Reading a nanobody interface through its mutations

The target is a HEAT repeat-containing protein from Streptomyces.

Target sequence: MRRAVLDPDARIRYHARATLYARGHTDLAPRVYRDALAPASVPDATAIGALGGLADPGGACDVPRILDFTAHPKARVRAEAWRALSILDPRELGRRADRLAADPSDKVRRHLPGPRAD

Starting nanobody binder, numbered sequentially along the chain: QVQLQESGGGSVQAGGSLRLSCVASGSIDYLVVGDWYRQAPGKQRELVAGIARSGSTIYGDFVKGRFTISRDNAKNTVYLQMDSLKPEDTAVYYCAADAYRGGRVTDYYWGHGTQVTVSS

Predicted complex (target, then binder):
């Protein structure tokens, strides 16, 4: 169950959280994600799962830690961090649009809002 | 509220080294992510390096191991060590960062820039 809430696959994470919620464990998933992200060094797969999962139950208090992962060497981790930010605090993503646009990875940059049709 | 000041720019011959510093001041508890950008005349601004509070780092592809970003959290300072400099590294280098203050992440702030010129 705990490993399933951290799975890199969003569908597996969703099912694991729904099971915890149905059993009355509404605070367990956010605590698991925050604990997984707390160490200075976090395995890539764990970071992907925890950032992706945190986007649902997280809040503004998680933004400083999510921002840390926007400077991660692995593009997939950075992409998940930017996606989580876009959900939890879209204003803060907007303030950093230039930084996202300058990311060396095309896969990360695809999280930019598209050019406006004018 | 938060001000970023770059220093350490200047002129150097190709193959030389420079160390840039970015000091954050104002009402902050700590820096979250610190970044270095550069912009040459007629070119788009590009990310040189970024460093998280945890010490995790990202580099632009053009850096190719020649530059090292670091930070001193006690001094709210971010550094860029630039080695093996080439004429194409000539640009204005900008510090940018966000900070944490009073339970919130602040705006994303920019410094004024410091000129780096690399001669052949």
């Amino acid at each position: 169950m705990r490993r399933a809430v951290l799975d890199p696959d969003a569908r597996i994470r969703y099912h694991a959280r729904a099971t915890l919620y149905a059993r009355g464990h509404t605070d367990l998933a956010p605590r698991v994600y925050r604990d997984a992200l707390a160490p200075a060094s976090v395995p890539d797969a764990t970071a992907i799962g925890a950032l992706g999962g945190l986007a649902d139950p997280g809040g503004a208090c998680d933004v400083p830690r999510i921002l840390d992962f926007t400077a991660h060497p692995k593009a997939r981790v950075r992409a998940e961090a930017w996606r989580a930010l876009s959900i939890l605090d879209p204003r803060e993503l907007g303030r950093r649009a230039d930084r996202l646009a300058a990311d060396p990875s095309d896969k990360v940059r695809r999280h930019l809002p598209g050019p406006r049709a004018d | 509220q938060v001000q970023l000041q770059e220093s350490g720019g200047g002129s150097v011959q190709a193959g030389g080294s420079l160390r840039l510093s970015c000091v954050a001041s104002g009402s902050i508890d700590y820096l979250v992510v610190g970044d270095w950008y550069r912009q040459a005349p007629g070119k788009q601004r590009e990310l040189v390096a970024g460093i998280a509070r945890s010490g995790s780092t990202i580099y632009g592809d053009f850096v190719k191991g020649r530059f090292t970003i670091s930070r001193d959290n006690a001094k709210n300072t971010v550094y860029l060590q630039m080695d093996s400099l080439k004429p194409e590294d000539t640009a204005v280098y900008y510090c940018a960062a966000d900070a944490y203050r009073g339970g919130r992440v602040t705006d994303y702030y920019w410094g004024h820039g410091t000129q780096v010129t690399v001669s052949s």

Every structure and every effect on binding described here comes from a prediction model, not from a laboratory measurement.

Q: True or false: relative to the starting binder, our first baseline, p.Ser54Glu, p.Asp98Ser and p.Tyr108Phe together would favor binding.

A: False; they are predicted to disfavor it strongly. In the baseline, binder Asp98 forms a salt bridge with target Arg96, and binder Tyr108 rests against target Arg96 and Arg99. Serine cannot keep that charge pairing, which may contribute, but the variant has no reliable pose to inspect. The baseline stays.

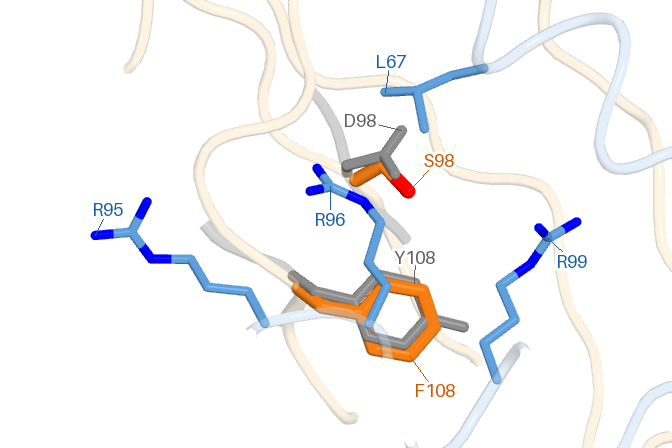
Mutations p.Tyr108Phe and p.Asp98Ser are laid onto the earlier pose near target Arg96 and Arg99, with old side chains gray, new ones orange and target residues blue. Dashes in these pictures mark polar contacts in a single prediction; the description keeps to bonds found in a majority of the models.

Q: How do p.Asp98Tyr, p.Thr106Ser and p.Asp107Arg alter the way the binder recognises the target?

A: Predicted recognition worsens greatly, and the step is dropped. In the binder's CDR3 loop, Asp98 and Asp107 pair with target Arg96 and Arg95 respectively, while binder Thr106 hydrogen-bonds to Arg96 through its backbone. The variant cannot be placed confidently; removing acids and adding an arginine plausibly suits this positive patch poorly.

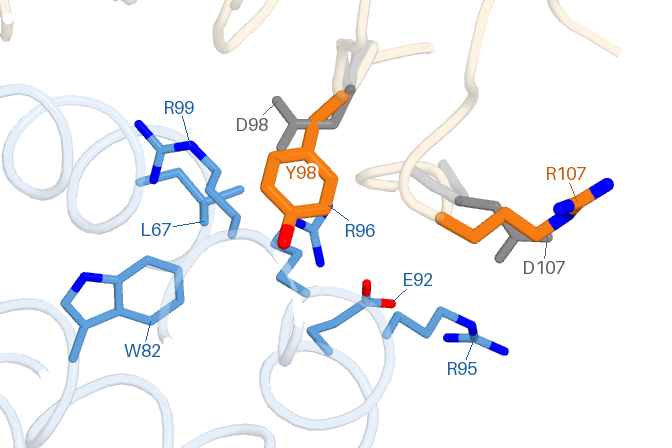
Mutations p.Asp98Tyr and p.Asp107Arg are laid onto the earlier pose near target Arg95, Arg96 and Arg99.

Q: Any binding penalty from p.Ala52Ser, p.Ser54Arg and p.Asp107Asn?

A: None; the prediction is a bonus, and this becomes the baseline. In the binder's CDR2 loop, Ser54 only grazes the target, whereas Arg54 forms a salt bridge with target Asp68, hydrogen-bonds to the backbone of target Leu37 and Pro39, and lies against target Phe69. Binder Ser52 meets Asp68 as alanine does, and binder Asn107 gives up the bridge to target Arg95. Arginine's reach and charge look helpful, although this step does not isolate them.

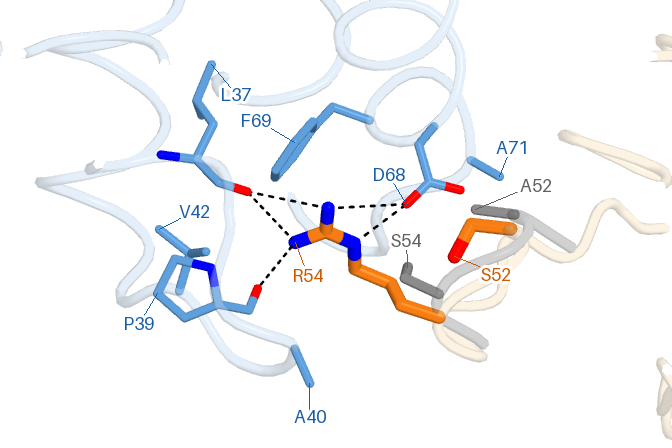
Mutations p.Ser54Arg and p.Ala52Ser appear with target Leu37, Pro39, Asp68 and Phe69.

Q: Say we engineer p.Thr57Ala into the binder. Gain, loss, or no real change in binding?

A: A predicted gain, so Ala57 joins the baseline. Either side chain at this CDR2 position only brushes target Ala71 and Pro73. Elsewhere, binder Asp98 gains packing against target Leu67, and binder Ile58 loses it against target Pro104. These shifts do not clearly explain the gain.

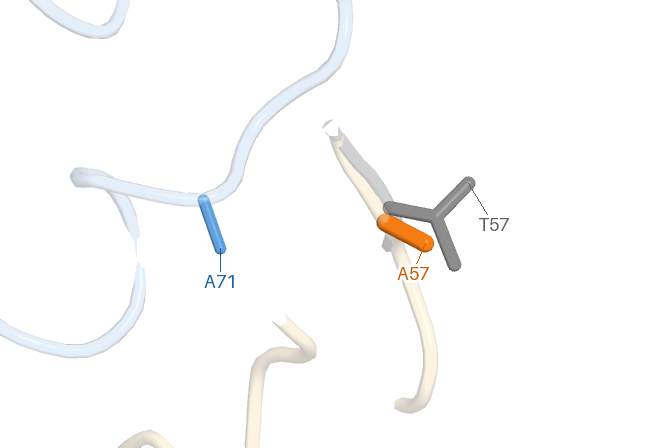
Mutation p.Thr57Ala appears beside target Ala71.

Q: I only have budget for variants that improve binding. Does the one with p.Ser56Pro, p.Asp98Phe and p.Asn107Val qualify?

A: It doesn't; predicted binding falls sharply. Binder Phe98 lies against target Leu67, Arg96 and Arg99, but cannot form aspartate's salt bridge. Binder positions 56 and 107 remain marginal contacts, while binder Arg54 loses its hydrogen bonds to the target backbone and comes close to the like charge of target Arg65. Lost polar contacts in either loop could be responsible.

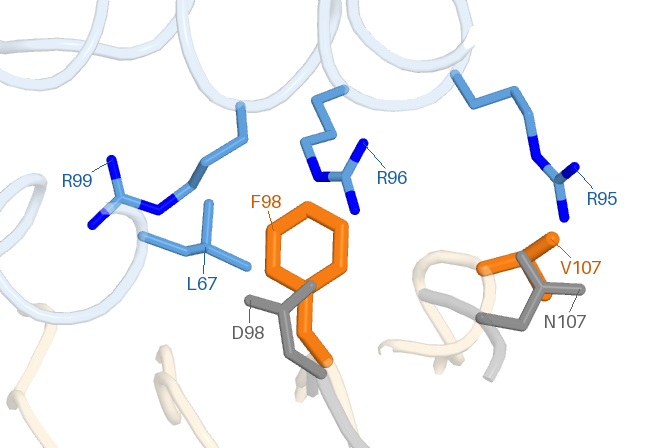
Mutations p.Asp98Phe and p.Asn107Val appear with target Leu67, Arg95, Arg96 and Arg99.

Q: What does p.Tyr108Glu do to binding?

A: It greatly weakens modelled binding and is not kept. Binder Tyr108 in CDR3 packs against target Arg96, whereas glutamate scarcely reaches target Arg95 or Arg96 and forms no salt bridge. An acid near arginines sounds attractive, but the broad face of a ring seems more useful here.

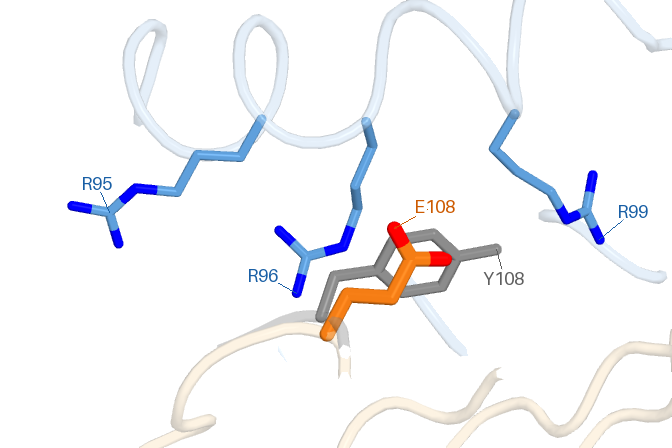
Mutation p.Tyr108Glu appears with target Arg95, Arg96 and Arg99.

Q: True or false: relative to the baseline, p.Ile51Leu, p.Asn107Asp and p.Tyr108Trp would favor binding.

A: False; they are predicted to disfavor it strongly. Binder Asp107 restores the salt bridge to target Arg95, binder Trp108 covers target Arg99 as well as Arg96, and binder position 51 still only skims target Ala71. These apparently favorable contacts do not explain the loss, and the baseline stands.

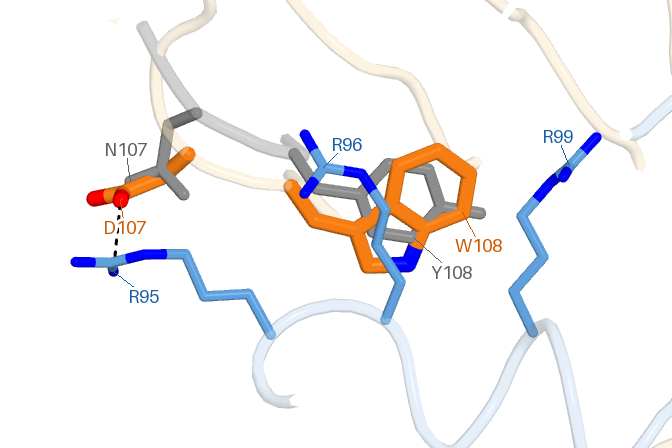
Mutations p.Tyr108Trp and p.Asn107Asp appear with target Arg95, Arg96 and Arg99.

Q: How do p.Arg54Leu, p.Ser56Trp and p.Ile58Thr alter recognition of the target?

A: Computed recognition becomes far worse, so none is kept. Leucine cannot supply the salt bridge or side-chain hydrogen bonds of binder Arg54. Threonine offers less nonpolar surface than binder Ile58 presents to target Ala71 and Arg78, and tryptophan adds bulk at lightly engaged binder position 56. With no dependable pose, all of these remain possible causes.

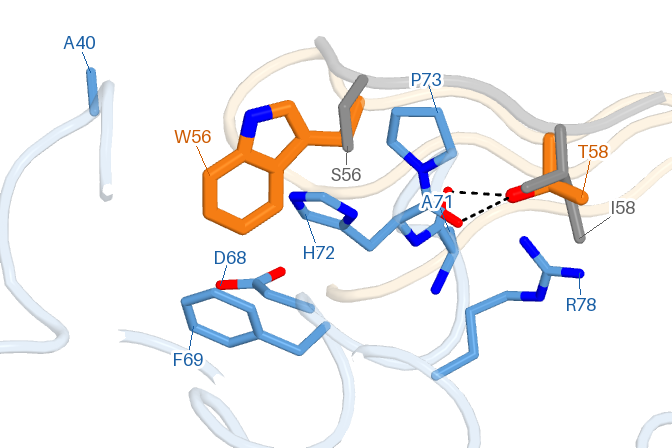
Mutations p.Ile58Thr and p.Ser56Trp appear with target Ala71, His72, Pro73 and Arg78.

Q: Any binding penalty from p.Asp29Ser?

A: None is predicted, and no real bonus either. Binder position 29 lies in CDR1 and makes no consistent target contact with either side chain, which fits the neutral result. The baseline keeps Asp29.

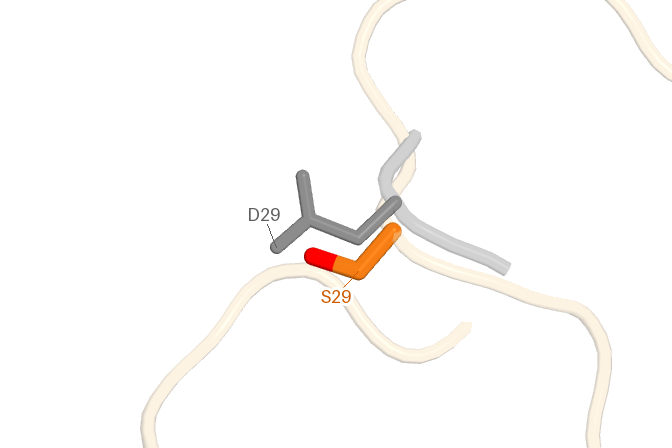
Mutation p.Asp29Ser appears with no target residue close enough to draw.

Q: Say we engineer p.Arg54Asp, p.Asn107Asp and p.Tyr108Glu into the binder. Gain, loss, or no real change?

A: A large predicted loss, and the baseline holds. No trustworthy pose emerges, but the step puts an acid where binder Arg54 pairs with target Asp68, inviting repulsion. It also repeats the replacement of binder Tyr108 that is costly on its own.

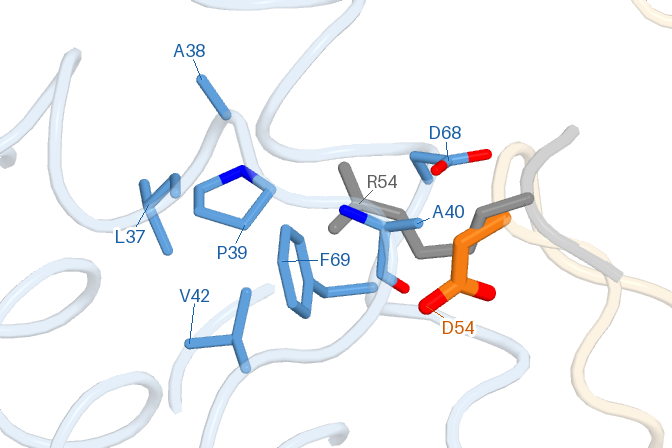
Mutation p.Arg54Asp is laid onto the earlier pose near target Leu37, Pro39, Asp68 and Phe69.

Q: My budget covers only improved binders. Does p.Val33Thr qualify?

A: It doesn't; predicted binding is about flat, so valine stays. Binder Val33 in CDR1 lightly contacts target Leu67, Asp68, Thr70, Ala71 and Arg99, and threonine settles against Leu67. The two side chains have similar size and branching, which may be why the swap is tolerated.

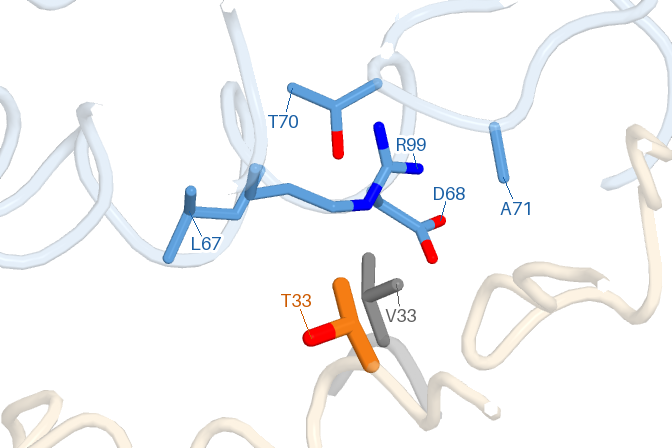
Mutation p.Val33Thr appears with target Leu67, Asp68, Thr70, Ala71 and Arg99.

Q: What do p.Val33Phe, p.Ser52Thr and p.Asn107Ser do to binding?

A: They weaken it greatly in the prediction and are discarded. Binder Val33 already has several target residues close by, and binder Ser52 sits against target Asp68, so larger side chains could crowd either spot. Binder Asn107 is only a glancing contact. The variant's placement is too uncertain to confirm any crowding.

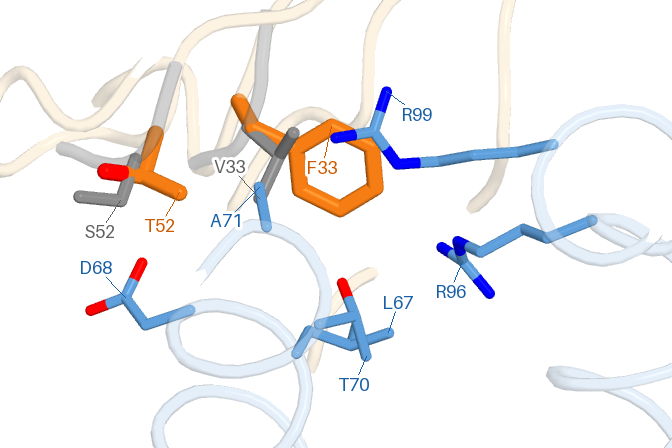
Mutations p.Val33Phe and p.Ser52Thr appear with target Leu67, Asp68, Ala71 and Arg99.

Q: True or false: p.Ser52Asn, p.Arg53Ala and p.Ser56Gly would favor binding over the baseline.

A: False; they are expected to disfavor it, and are not kept. Binder Asn52 adds a hydrogen bond to the backbone of target Asp68, binder Ala53 retains arginine's main-chain bond to that residue, and binder Gly56 stays peripheral. The contacts offer no clear reason, though glycine might loosen CDR2.

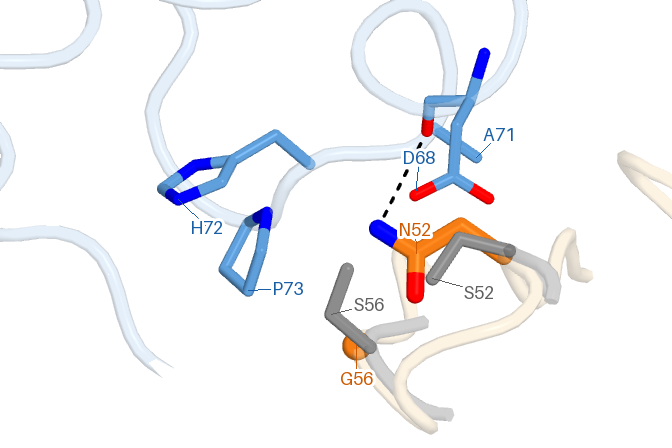
Mutations p.Ser52Asn and p.Ser56Gly appear with target Asp68, Ala71, His72 and Pro73.

Q: How does p.Val33Trp alter the way the binder recognises the target?

A: Predicted recognition worsens sharply, so valine remains. The model finds no convincing arrangement, and here a single mutation is responsible. Since threonine is tolerated, the likely problem is size: the space between binder position 33 and target Leu67, Ala71 and Arg99 seems too small for tryptophan.

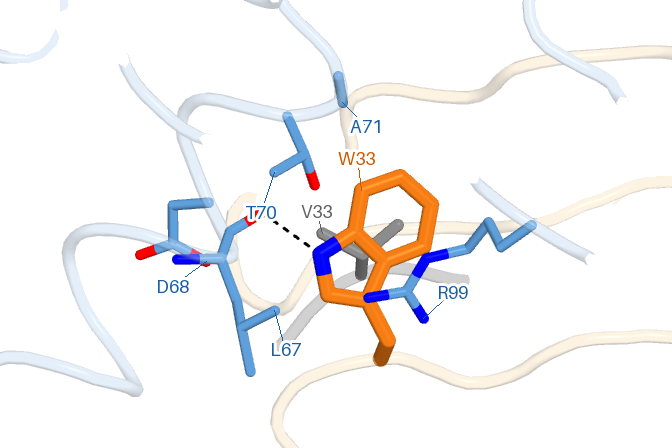
Mutation p.Val33Trp appears with target Leu67, Asp68, Thr70, Ala71 and Arg99.

Q: Any binding penalty from p.Arg54Asp, p.Ala57Thr and p.Asn107Asp?

A: Yes, a large predicted penalty, leaving the baseline unchanged. Binder Asp54 finds a salt bridge with target Arg65, but loses arginine's bonds to the target backbone and sits near negatively charged target Asp68. Binder Asp107 pairs with target Arg95 again, and binder Thr57 makes little contact. The new bridges apparently fail to compensate.

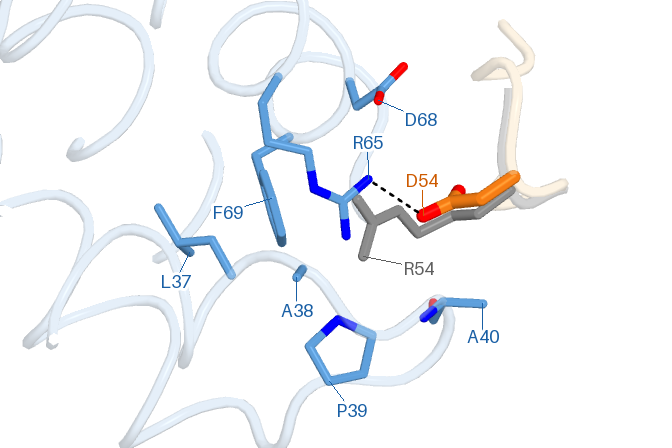
Mutation p.Arg54Asp appears with target Ala40, Arg65, Asp68 and Phe69.

Q: Say we engineer p.Arg54Ser alone. Gain, loss, or no real change in binding?

A: A predicted loss, so arginine stays. Binder Ser54 rests against target Ala40 but loses the interactions with target Leu37, Pro39, Asp68 and Phe69. This reversion isolates the contribution of binder Arg54, probably because its long side chain can reach both an acid and backbone oxygens.

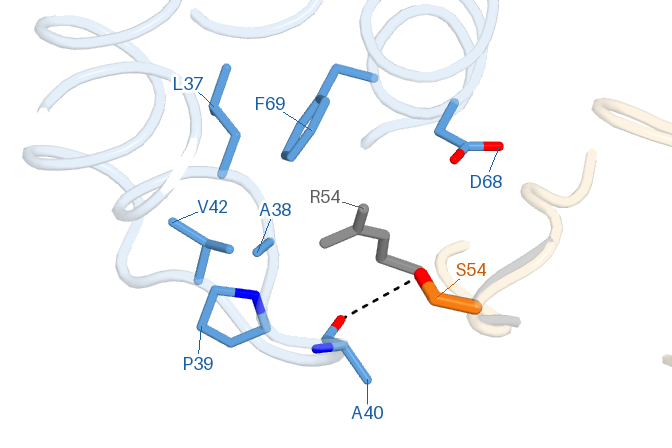
Mutation p.Arg54Ser appears with target Leu37, Pro39, Ala40, Asp68 and Phe69.

Q: If I can fund only improvements, do p.Ser52Thr, p.Ile58Thr and p.Thr106Gly together qualify?

A: They don't; computed binding drops steeply. The step adds a branch at binder position 52, beside target Asp68, and shrinks binder Ile58, which meets target Ala71 and Arg78. Binder Thr106 hardly contacts target Arg95, but glycine could make CDR3 more flexible. The pose is unreliable and the causes cannot be separated.

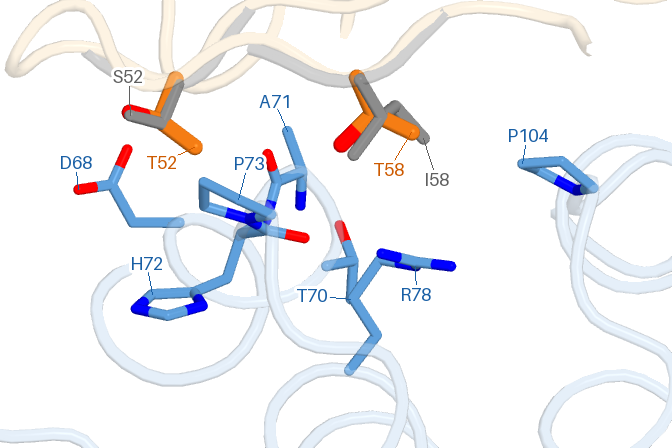
Mutations p.Ile58Thr and p.Ser52Thr are laid onto the earlier pose near target Asp68, Ala71, Arg78 and Pro104.

Q: What do p.Val32Ile, p.Ser52Ala and p.Ala57Thr do to binding?

A: They strengthen predicted binding, and all enter the baseline. Binder Ile32 in CDR1 meets target Pro64, Leu67 and Asp68, as valine does, while binder Ala52 still meets Asp68 and binder Thr57 stays peripheral. Nearby, binder Val33 gains packing against target Ala71, and binder Arg54 adds a main-chain hydrogen bond to Asp68. Isoleucine may fill its site better, but the credit belongs to the combination.

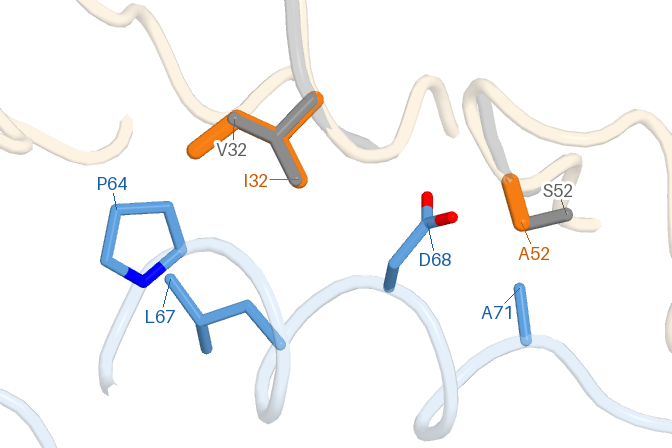
Mutations p.Val32Ile and p.Ser52Ala appear with target Pro64, Leu67, Asp68 and Ala71.

Q: True or false: relative to this baseline, p.Val33Ile, p.Ala52His and p.Thr57Tyr would favor binding.

A: False; they are predicted to disfavor it strongly, and are dropped. Binder Val33 and Ala52 already sit against target Asp68, and binder Thr57 skirts target Ala71, His72 and Pro73. Every replacement is larger, so crowding is plausible, though there is no reliable structure to show it.

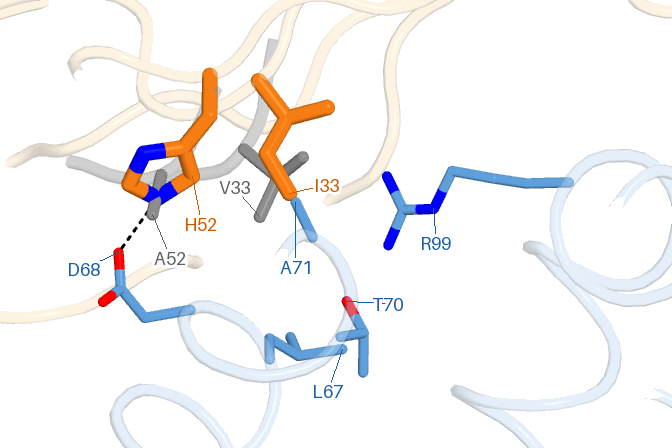
Mutations p.Val33Ile and p.Ala52His appear with target Leu67, Asp68, Thr70, Ala71 and Arg99.

The best design overall comes from step 18 and is predicted to bind far better than the start, with a confidently modelled interface. It carries p.Val32Ile, p.Ser54Arg and p.Asp107Asn, binder positions 52 and 57 having returned to their original residues.

Final sequence: QVQLQESGGGSVQAGGSLRLSCVASGSIDYLIVGDWYRQAPGKQRELVAGIARRGSTIYGDFVKGRFTISRDNAKNTVYLQMDSLKPEDTAVYYCAADAYRGGRVTNYYWGHGTQVTVSS

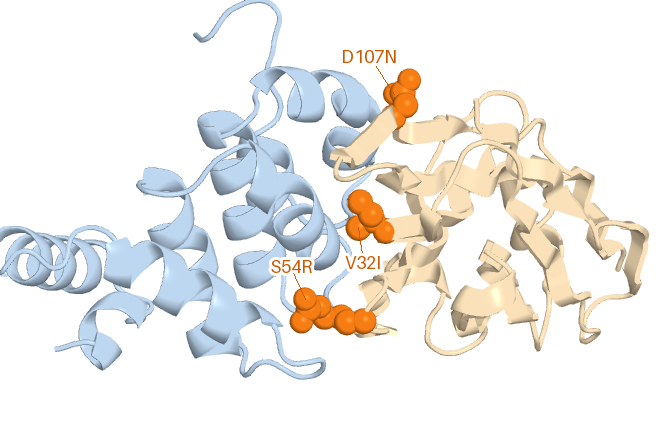
The whole final complex shows the target in pale blue and the binder in pale orange, with side chains that differ from the start as orange spheres.

Against this target, the predictions favor arginine at binder position 54, pairing with target Asp68 and bonding to the backbone of target Leu37 and Pro39. They also favor binder Tyr108 against target Arg96. The best model keeps binder Asp98 and Asp35 paired with target Arg96 and Arg99 respectively, although neither acid is tested alone; a salt bridge from binder position 107 appears dispensable.

Nonpolar side chains complete the modelled interface. Binder Ile32, Tyr100 and Val105 cover the patch around target Pro64 and Leu67, binder Ile58 meets target Ala71, Arg78 and Pro104, and the binder's framework Leu47 meets target Arg99 and Ala102.

Within the binder, the predictions favor valine or threonine at 33 and, less certainly, alanine or serine at 52. They argue against tryptophan at 33, glutamate at 108 and replacing Arg54. Giving up binder Asp98 or Ile58 also looks risky, though that evidence comes only from combined mutations.